A binder for this site on a histidine kinase from a Clostridiales bacterium had to grip a stretch of beta sheet where aromatic and aliphatic side chains lay among charged and polar ones. Covering the greasy groups pays, but covering their neighbours strips away water, a cost that new hydrogen bonds or salt bridges must repay.

The target sequence: MVKLDQKEVPLNFKELDLNEMLEGIIKRLLPLAKEKNIHIRYEKVKDITATVDEMKLTLAVANLVDNAIKYTPEGGEVEMKLDADHQNVFISVADTGIGIPDDEVARVFERFYRVDKTRDRETGGTGLGLSITHSTIMMHNGSIKVYSKEDEGTTILVRIPIRQNVS

The starting design, a 69-residue minibinder: MYELVRVIDAELESGLLFQLLSDFPSFGDGRFRIPGFHTDADGRYRVETERYRAPDGSPRYRARVYRRR

Predicted starting complex, target first:
């Protein structure tokens, strides 16, 4: 195990109802989705509670949903899923948007990565937040993956352990 | 010619897809179906996915990954 310098802000891990977290994110972003006539789909399938930092994880996942809405043309769809096995929680955010070119998929978590340099100022200002989302997920001892097809859409997969080492 | 190089089993579809992308990033250029098959962008790997039931009746998911020789 390697502890690297400069990780100075510890997470505040607490038990959190992840369905409620996702529903809150959707409620907050629904006006933006409606403005673009984008349908957000989420259906609770079971109760899922995990040990997470509520503020940081909410921001990380909200950034994923915000990007999905931002890069999906009018009339598209964003689907969120939440599930868990006995060890991990899985959160996915999928869109029917413009997708990411095959040769850029490996770079989407780089700091300052932008899909379209001219559009980021109008749609979000700060670009992606995906490096911040990635960092937050890693601090939860999780992992994040992308699969995407240009002109078909993007799916972001997040895996986080249900329980954290609290110390 | 393709040879089997990995079998992945998971309790959830999302877990299967997550592990597949972790072990074989080149599958990140497509959309997967379970059951189904997919060839990665370079044509180097193929994956066959399936759904089966554990002894307790719960659904489970498997990916068989093949590599071109």
């Amino acid at each position: 195990m390697v502890k690297l310098d400069q990780k100075e802000v510890p997470l505040n891990f607490k038990e959190l109802d992840l369905n409620e977290m996702l529903e809150g994110i959707i409620k907050r972003l629904l006006p933006l989705a409606k403005e673009k006539n984008i349908h957000i789909r989420y259906e609770k399938v079971k109760d899922i509670t995990a040990t997470v930092d509520e503020m940081k994880l909410t921001l990380a996942v909200a950034n994923l949903v915000d990007n999905a809405i931002k890069y999906t043309p009018e009339g598209g769809e964003v689907e969120m899923k939440l599930d868990a096995d006995h060890q991990n929680v899985f959160i996915s955010v999928a869109d029917t948007g413009i997708g990411i070119p095959d040769d850029e998929v490996a770079r989407v978590f780089e700091r300052f990565y932008r899909v379209d340099k001219t559009r980021d100022r109008e749609t979000g200002g700060t670009g992606l937040g995906l490096s911040i989302t990635h960092s937050t997920i890693m601090m939860h001892n999780g992992s994040i993956k992308v699969y995407s097809k240009e002109d078909e859409g993007t799916t972001i997969l997040v895996r986080i352990p249900i329980r954290q080492n609290v110390s | 010619m393709y040879e089997l190089v990995r079998v992945i089993d998971a309790e959830l579809e999302s877990g299967l897809l997550f592990q597949l992308l972790s072990d074989f990033p080149s599958f990140g250029d497509g959309r997967f179906r379970i059951p189904g098959f997919h060839t990665d962008a370079d044509g180097r790997y193929r994956v066959e996915t399936e759904r089966y039931r554990a002894p307790d009746g719960s659904p489970r998911y498997r990916a068989r990954v093949y590599r071109r020789r």

Nothing here was measured; the structures and outcomes were all computed.

In the starting model, the binder's first helix lay against the sheet, with S14 on target F90, L17 on target Y147, L21 on target K145 and Y147, and F18 on a patch including target F90 and L157. From the binder's loops, L12 also reached target F90, and G28 made a backbone hydrogen bond with target S148. Each new design was made from the best so far, called the parent.

The prediction for L12Y/F27Y was that binding went sharply down. Binder L12 had rested against target D83, A84, D85 and F90, while binder F27 only grazed target Y147. With both tyrosines, the binder could not be placed reliably. Crowding at position 12 was plausible, but the substitutions were not separated.

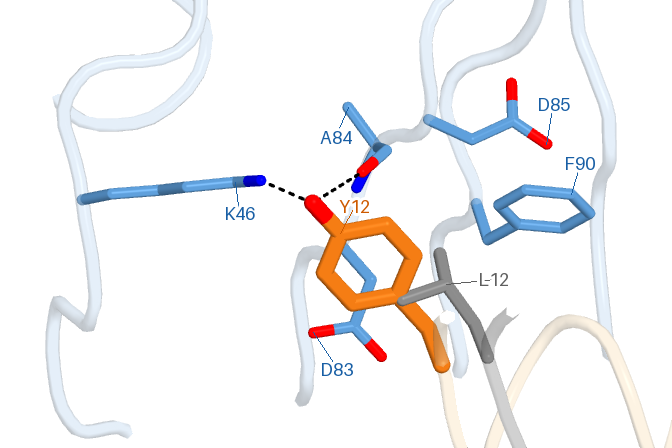
L12Y, with the old side chain in gray, the new one in orange, and target residues including D83, D85 and F90 in blue. Each close-up shows one of several predicted models, with close polar atoms joined by dashes; the text follows the consensus of the predictions, so the two can differ.

When D29N was introduced into the parent, predicted binding improved. This loop aspartate had brushed target D102, S148 and K149, and the asparagine brushed only S148 and K149. Removing a negative charge near D102 may have eased repulsion. Although binder E11 lost its hydrogen bond to target H86, this design became the parent.

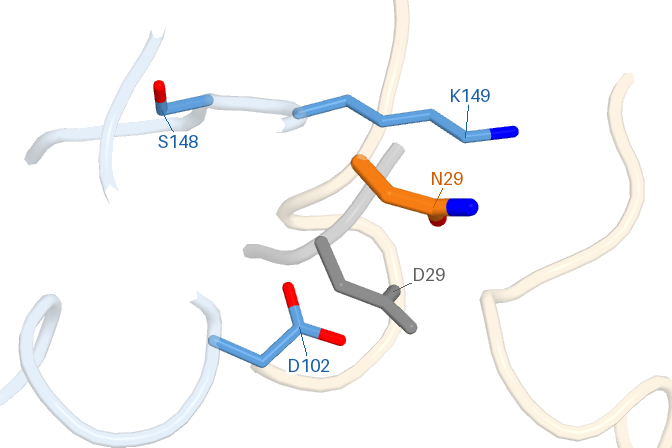
D29N beside target D102, S148 and K149.

Relative to the parent, L12T/F18T weakened the modelled association. Binder F18 had lain across target F90, S143, I144, K145, L157 and R159, and no dependable complex emerged with the threonines. Their short side chains probably covered too little surface, though either could have been responsible.

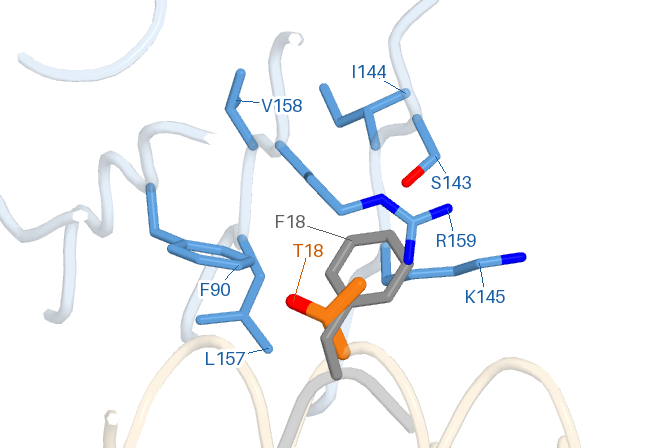
F18T facing target F90, K145, L157 and R159.

Introducing F27S/A41S left predicted binding about the same. Binder position 27 had no lasting contact with either side chain, so its ring appeared dispensable. In another loop position, S41 gained a hydrogen bond to target D102, while packing on target D85 and I144 was reduced elsewhere. Neither substitution was kept.

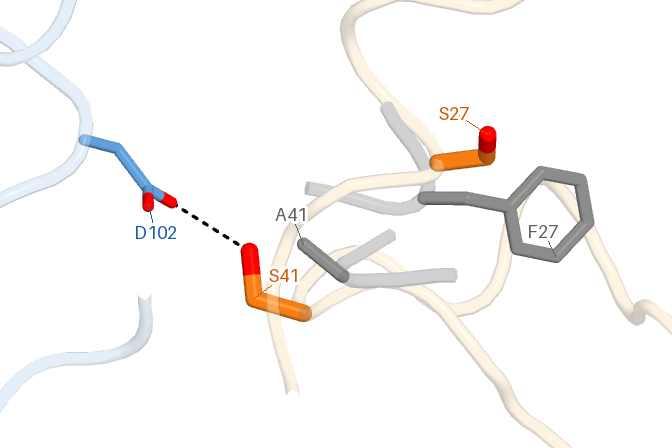
A41S and F27S, shown with target D102.

R31N was likely a wash. The binder's loop arginine had skimmed target D95 and Y147, whereas asparagine hydrogen-bonded to target E152. A surface hydrogen bond often just replaces one with water, which may be why the parent stood.

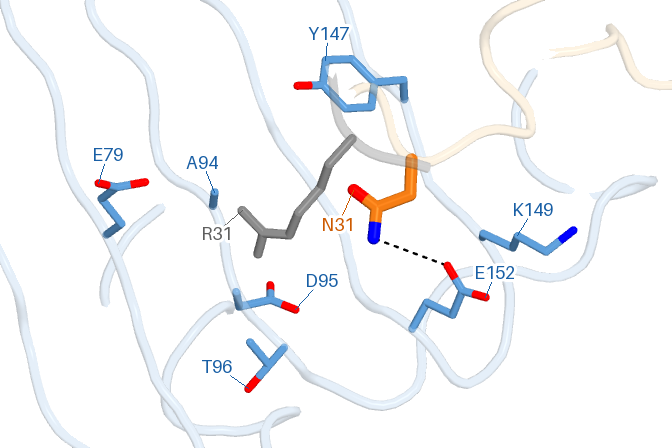
R31N near target D95, Y147 and E152.

Had F18W/G30Y been adopted, the expected hold on the target would have been far weaker. The design altered both the broad contact of binder F18 and a loop glycine that lightly touched target Y147 and S148. It yielded no trustworthy complex to show which larger side chain was at fault.

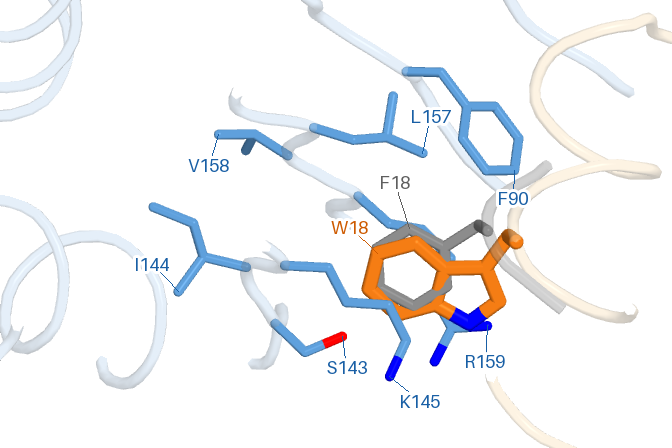
F18W among target F90, I144, K145 and L157.

For F18W alone, the computed verdict was that binding fell steeply. Again the binder found no convincing position, so tryptophan was enough to do the damage without G30Y. The patch around target F90 and L157 apparently suited a phenyl ring much better than the bulkier indole.

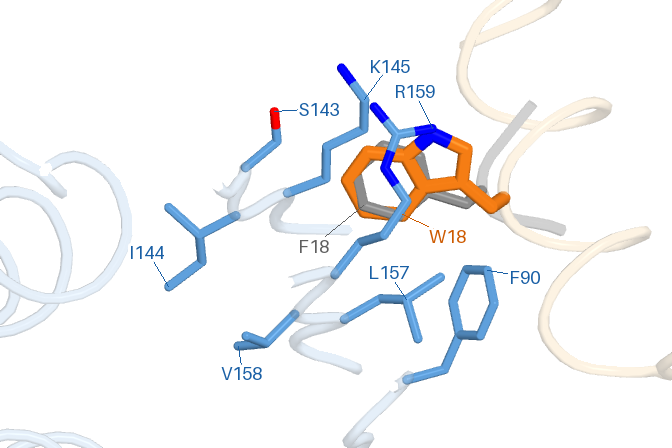
F18W against target F90, S143, L157 and R159.

When E11R went into the parent, predicted binding held steady. Binder E11 had sat against the like-charged target D85, while arginine merely grazed target H86. Binder G30 and R31 also gained hydrogen bonds to the backbone of target S148 and E152. These seemingly helpful changes did not explain the flat result, and E11 stayed.

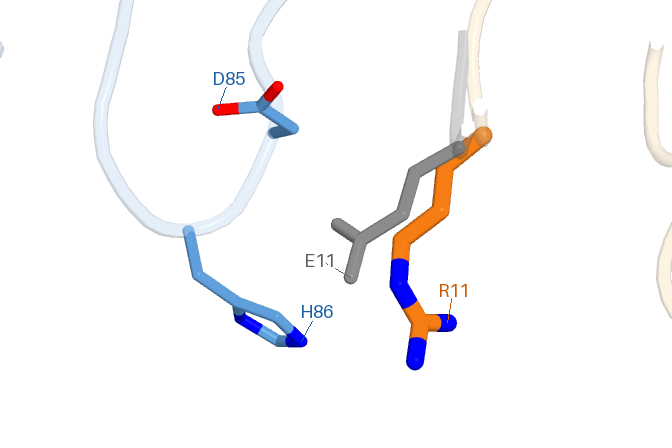
E11R next to target D85 and H86.

Compared with the parent, L12S/S14A loosened the predicted association. In the binder's helix, A14 still leaned on target F90, but S12 kept only faint contact with target D83 and F90. That pointed to lost leucine packing as the likelier cause, without isolating it.

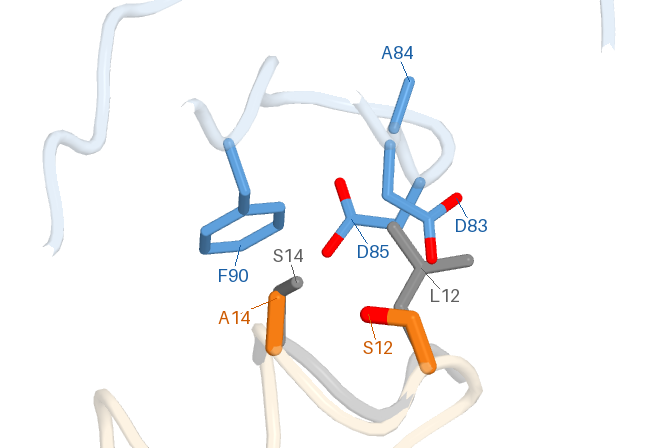
L12S and S14A with target D83, A84, D85 and F90.

Introducing L21Y lowered computed binding. The helix tyrosine kept leucine's contact with target Y147 and reached target L157, but binder F18 lost touch with target I144. The larger ring may have nudged the helix out of its best fit.

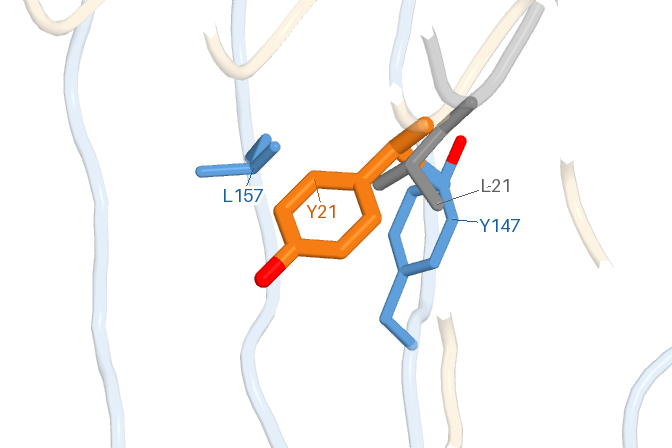
L21Y alongside target Y147 and L157.

L12M/L21F was likely a major setback. The binder's leucines had rested on target F90 and Y147 respectively, and their replacements gave no reliable binding geometry. Both new residues were hydrophobic, suggesting that shape mattered at one or both positions.

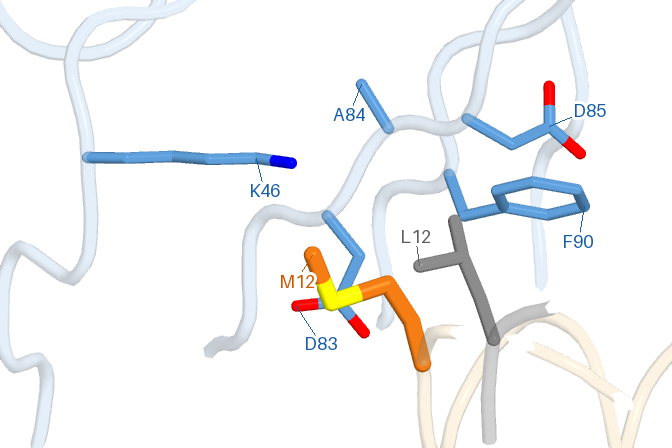
L12M near target D83, A84, D85 and F90.

With R31F adopted, the target would have been held about as tightly, according to the prediction. Phenylalanine settled against target E152, G153 and T154, and binder L17 gained a backbone hydrogen bond to target Y147. Packing lost by binder E11 and F18 may have cancelled these gains, and the parent was retained.

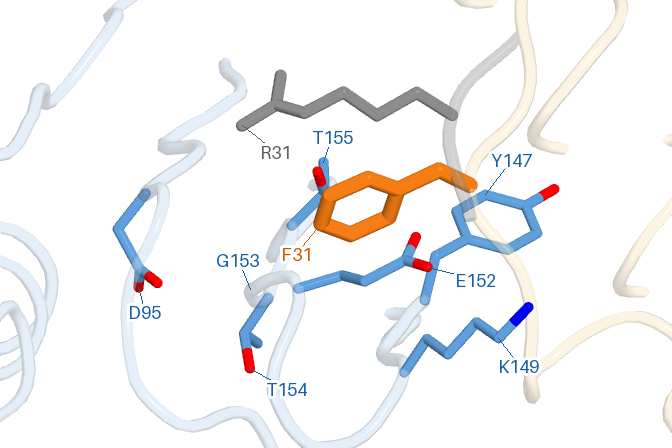
R31F beside target E152, G153 and T154.

The call on L12R/F27I was a large drop in predicted binding. The binder could not be docked with any certainty. Since its F27 had no stable contact, suspicion fell on exchanging the leucine against target F90 for a long, charged arginine, even with the acidic target D83 and D85 nearby.

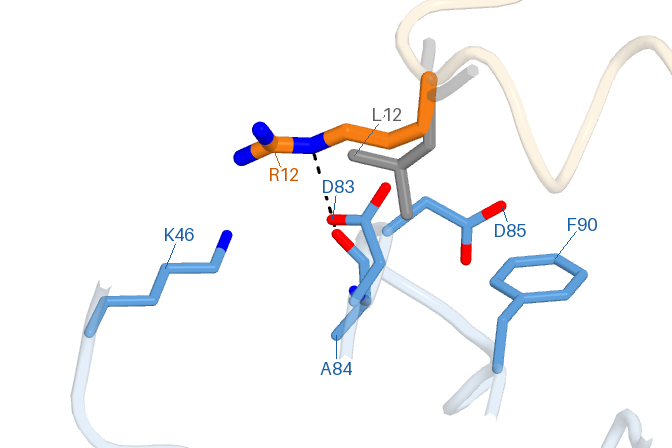
L12R facing target D83, D85 and F90.

When G28Q was introduced, modelled binding improved greatly. Glutamine preserved the backbone hydrogen bond to target S148 and added packing on target V105, which glycine had no side chain to reach. Along the binder loop, N29 bonded to the backbone of target D102, G30 paired with the backbone of target S148, and R31 leaned on that serine. The new side chain seemed to seat the whole loop, and this design became the parent.

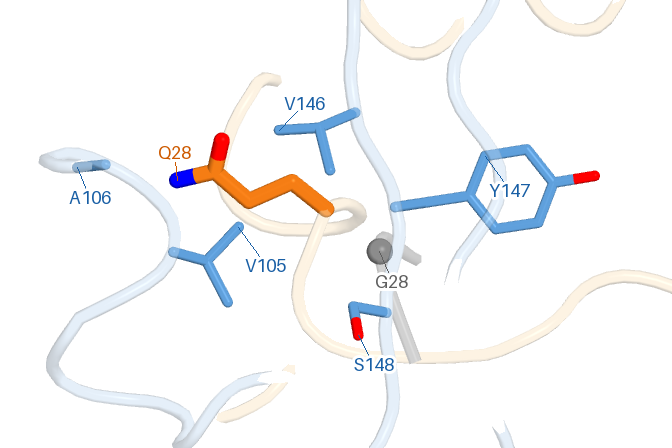
G28Q with target V105, A106, Y147 and S148.

Relative to this parent, L21R greatly weakened the predicted association. Arginine still lay on target K145 and Y147 and even added hydrogen bonds to target V146 and Y147. However, binder N29 lost its hold on target D102, and binder G30 its bond to target S148. Accommodating a long cation beside K145 may have unseated the loop.

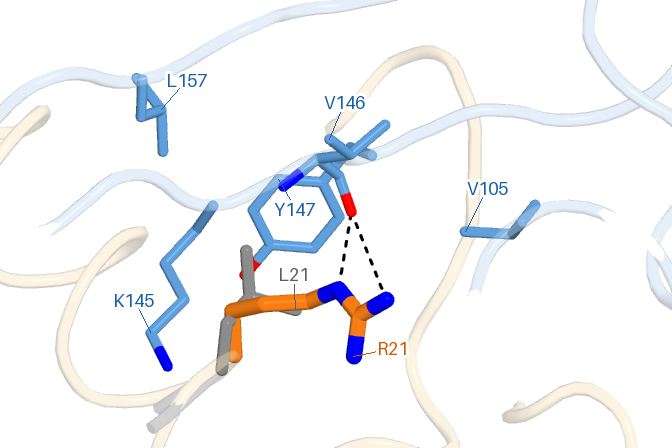
L21R among target K145, V146 and Y147.

Introducing E11D/L12S reduced expected binding. Both shortened loop residues made only glancing contact, D11 with target D85 and H86, and S12 with target D83, A84 and F90. A new salt bridge from binder E13 to target K81 did not compensate. Lost leucine packing was again a reasonable suspect.

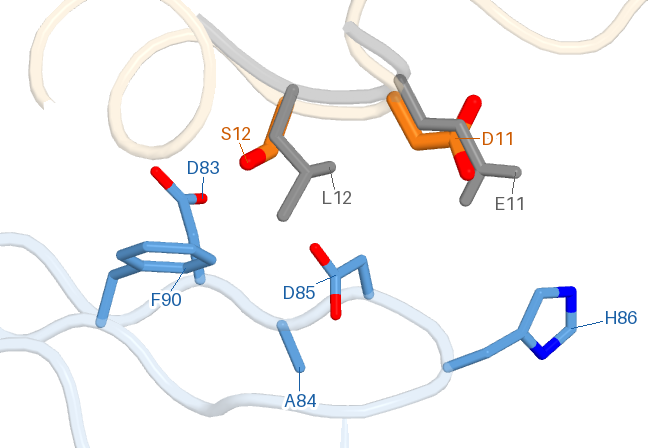
L12S and E11D near target D83, D85, H86 and F90.

S14N/F32L was likely an improvement. Binder N14 kept serine's contact with target F90, extended to target L157 and hydrogen-bonded to target S92. In the loop, L32 still rested on target Y147 and added a backbone hydrogen bond to it. Binder E13 also paired with target K81, though some contacts of binder N29 and R31 were lost. Either substitution could have supplied the gain, and both were carried forward.

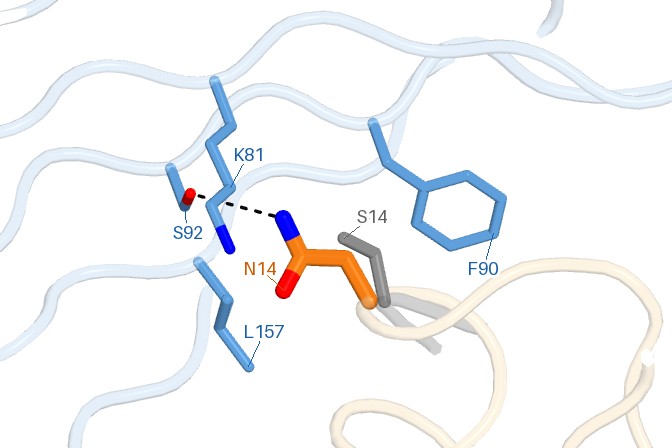
S14N beside target K81, F90, S92 and L157.

Had Q28Y been adopted, the predicted grip would have been weaker. Tyrosine retained both the packing on target V105 and the backbone bond to target S148, but binder N29 came away from target D102. A rigid ring perhaps fitted this loop less well than the slimmer, flexible glutamine.

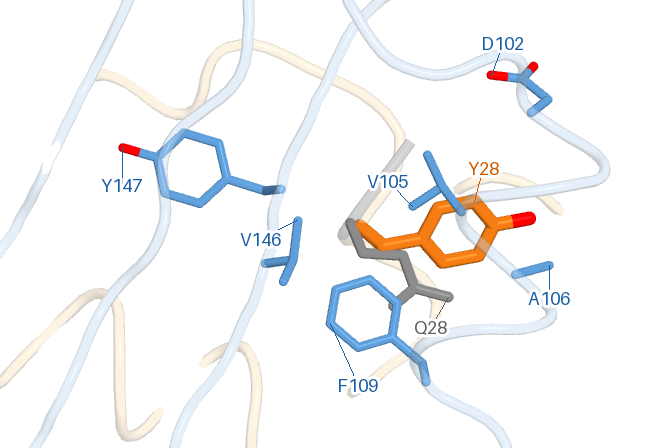
Q28Y with target D102, V105, A106 and F109.

For N14H, the forecast was that binding went down. Histidine kept the contact with target F90 and the hydrogen bond to target S92, but traded target L157 for K81. The hydrogen bond alone seemed insufficient, with the compact amide probably fitting better, so N14 stayed.

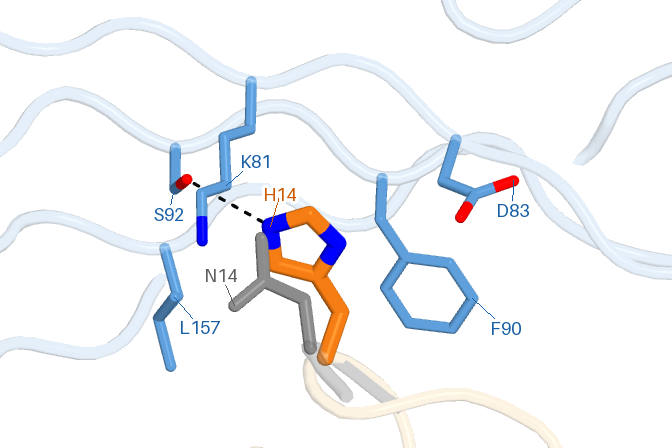
N14H near target K81, F90, S92 and L157.

The best design overall carried S14N/G28Q/D29N/F32L. It was predicted to bind far better than the start, with a confidently modelled interface.

Its sequence: MYELVRVIDAELENGLLFQLLSDFPSFQNGRLRIPGFHTDADGRYRVETERYRAPDGSPRYRARVYRRR

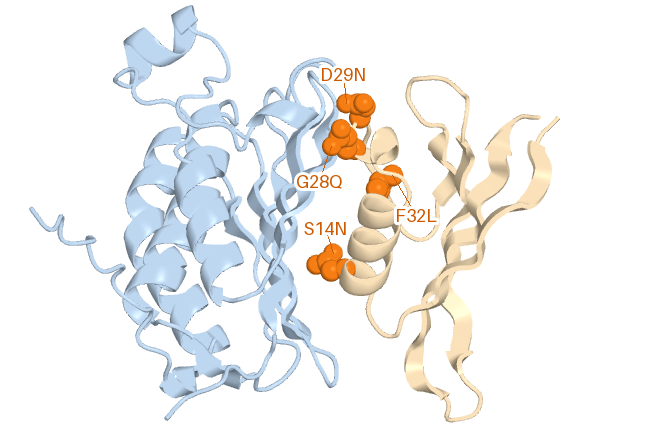
The final complex, with the target in pale blue, the binder in pale orange and side chains that differ from the start as orange spheres.

The predictions favored a binder with closely fitted hydrophobic side chains on the sheet: phenylalanine at 18 over target F90 and L157, leucine at 21 on target K145 and Y147, and leucine at 12 between target F90 and D83 to D85. The case for L12 was less direct, because it was only ever changed alongside another residue, although every such design fared worse. Binder L17 also covered target Y147 but was never varied.

Around that core, the models preferred neutral amides. Binder Q28 reached target V105 while the loop backbone paired with target S148, N29 avoided a negative charge beside target D102, and N14, which arrived together with L32, combined packing with a bond to target S92. Binder positions 11, 27, 31 and 41 tolerated some change without benefit. The choices to avoid were tryptophan at 18, tyrosine or arginine at 21, tyrosine in place of Q28, histidine in place of N14, and probably any of the tested replacements for L12. Added contacts did not reliably help, particularly when they came at the expense of the existing fit of the helix or loop.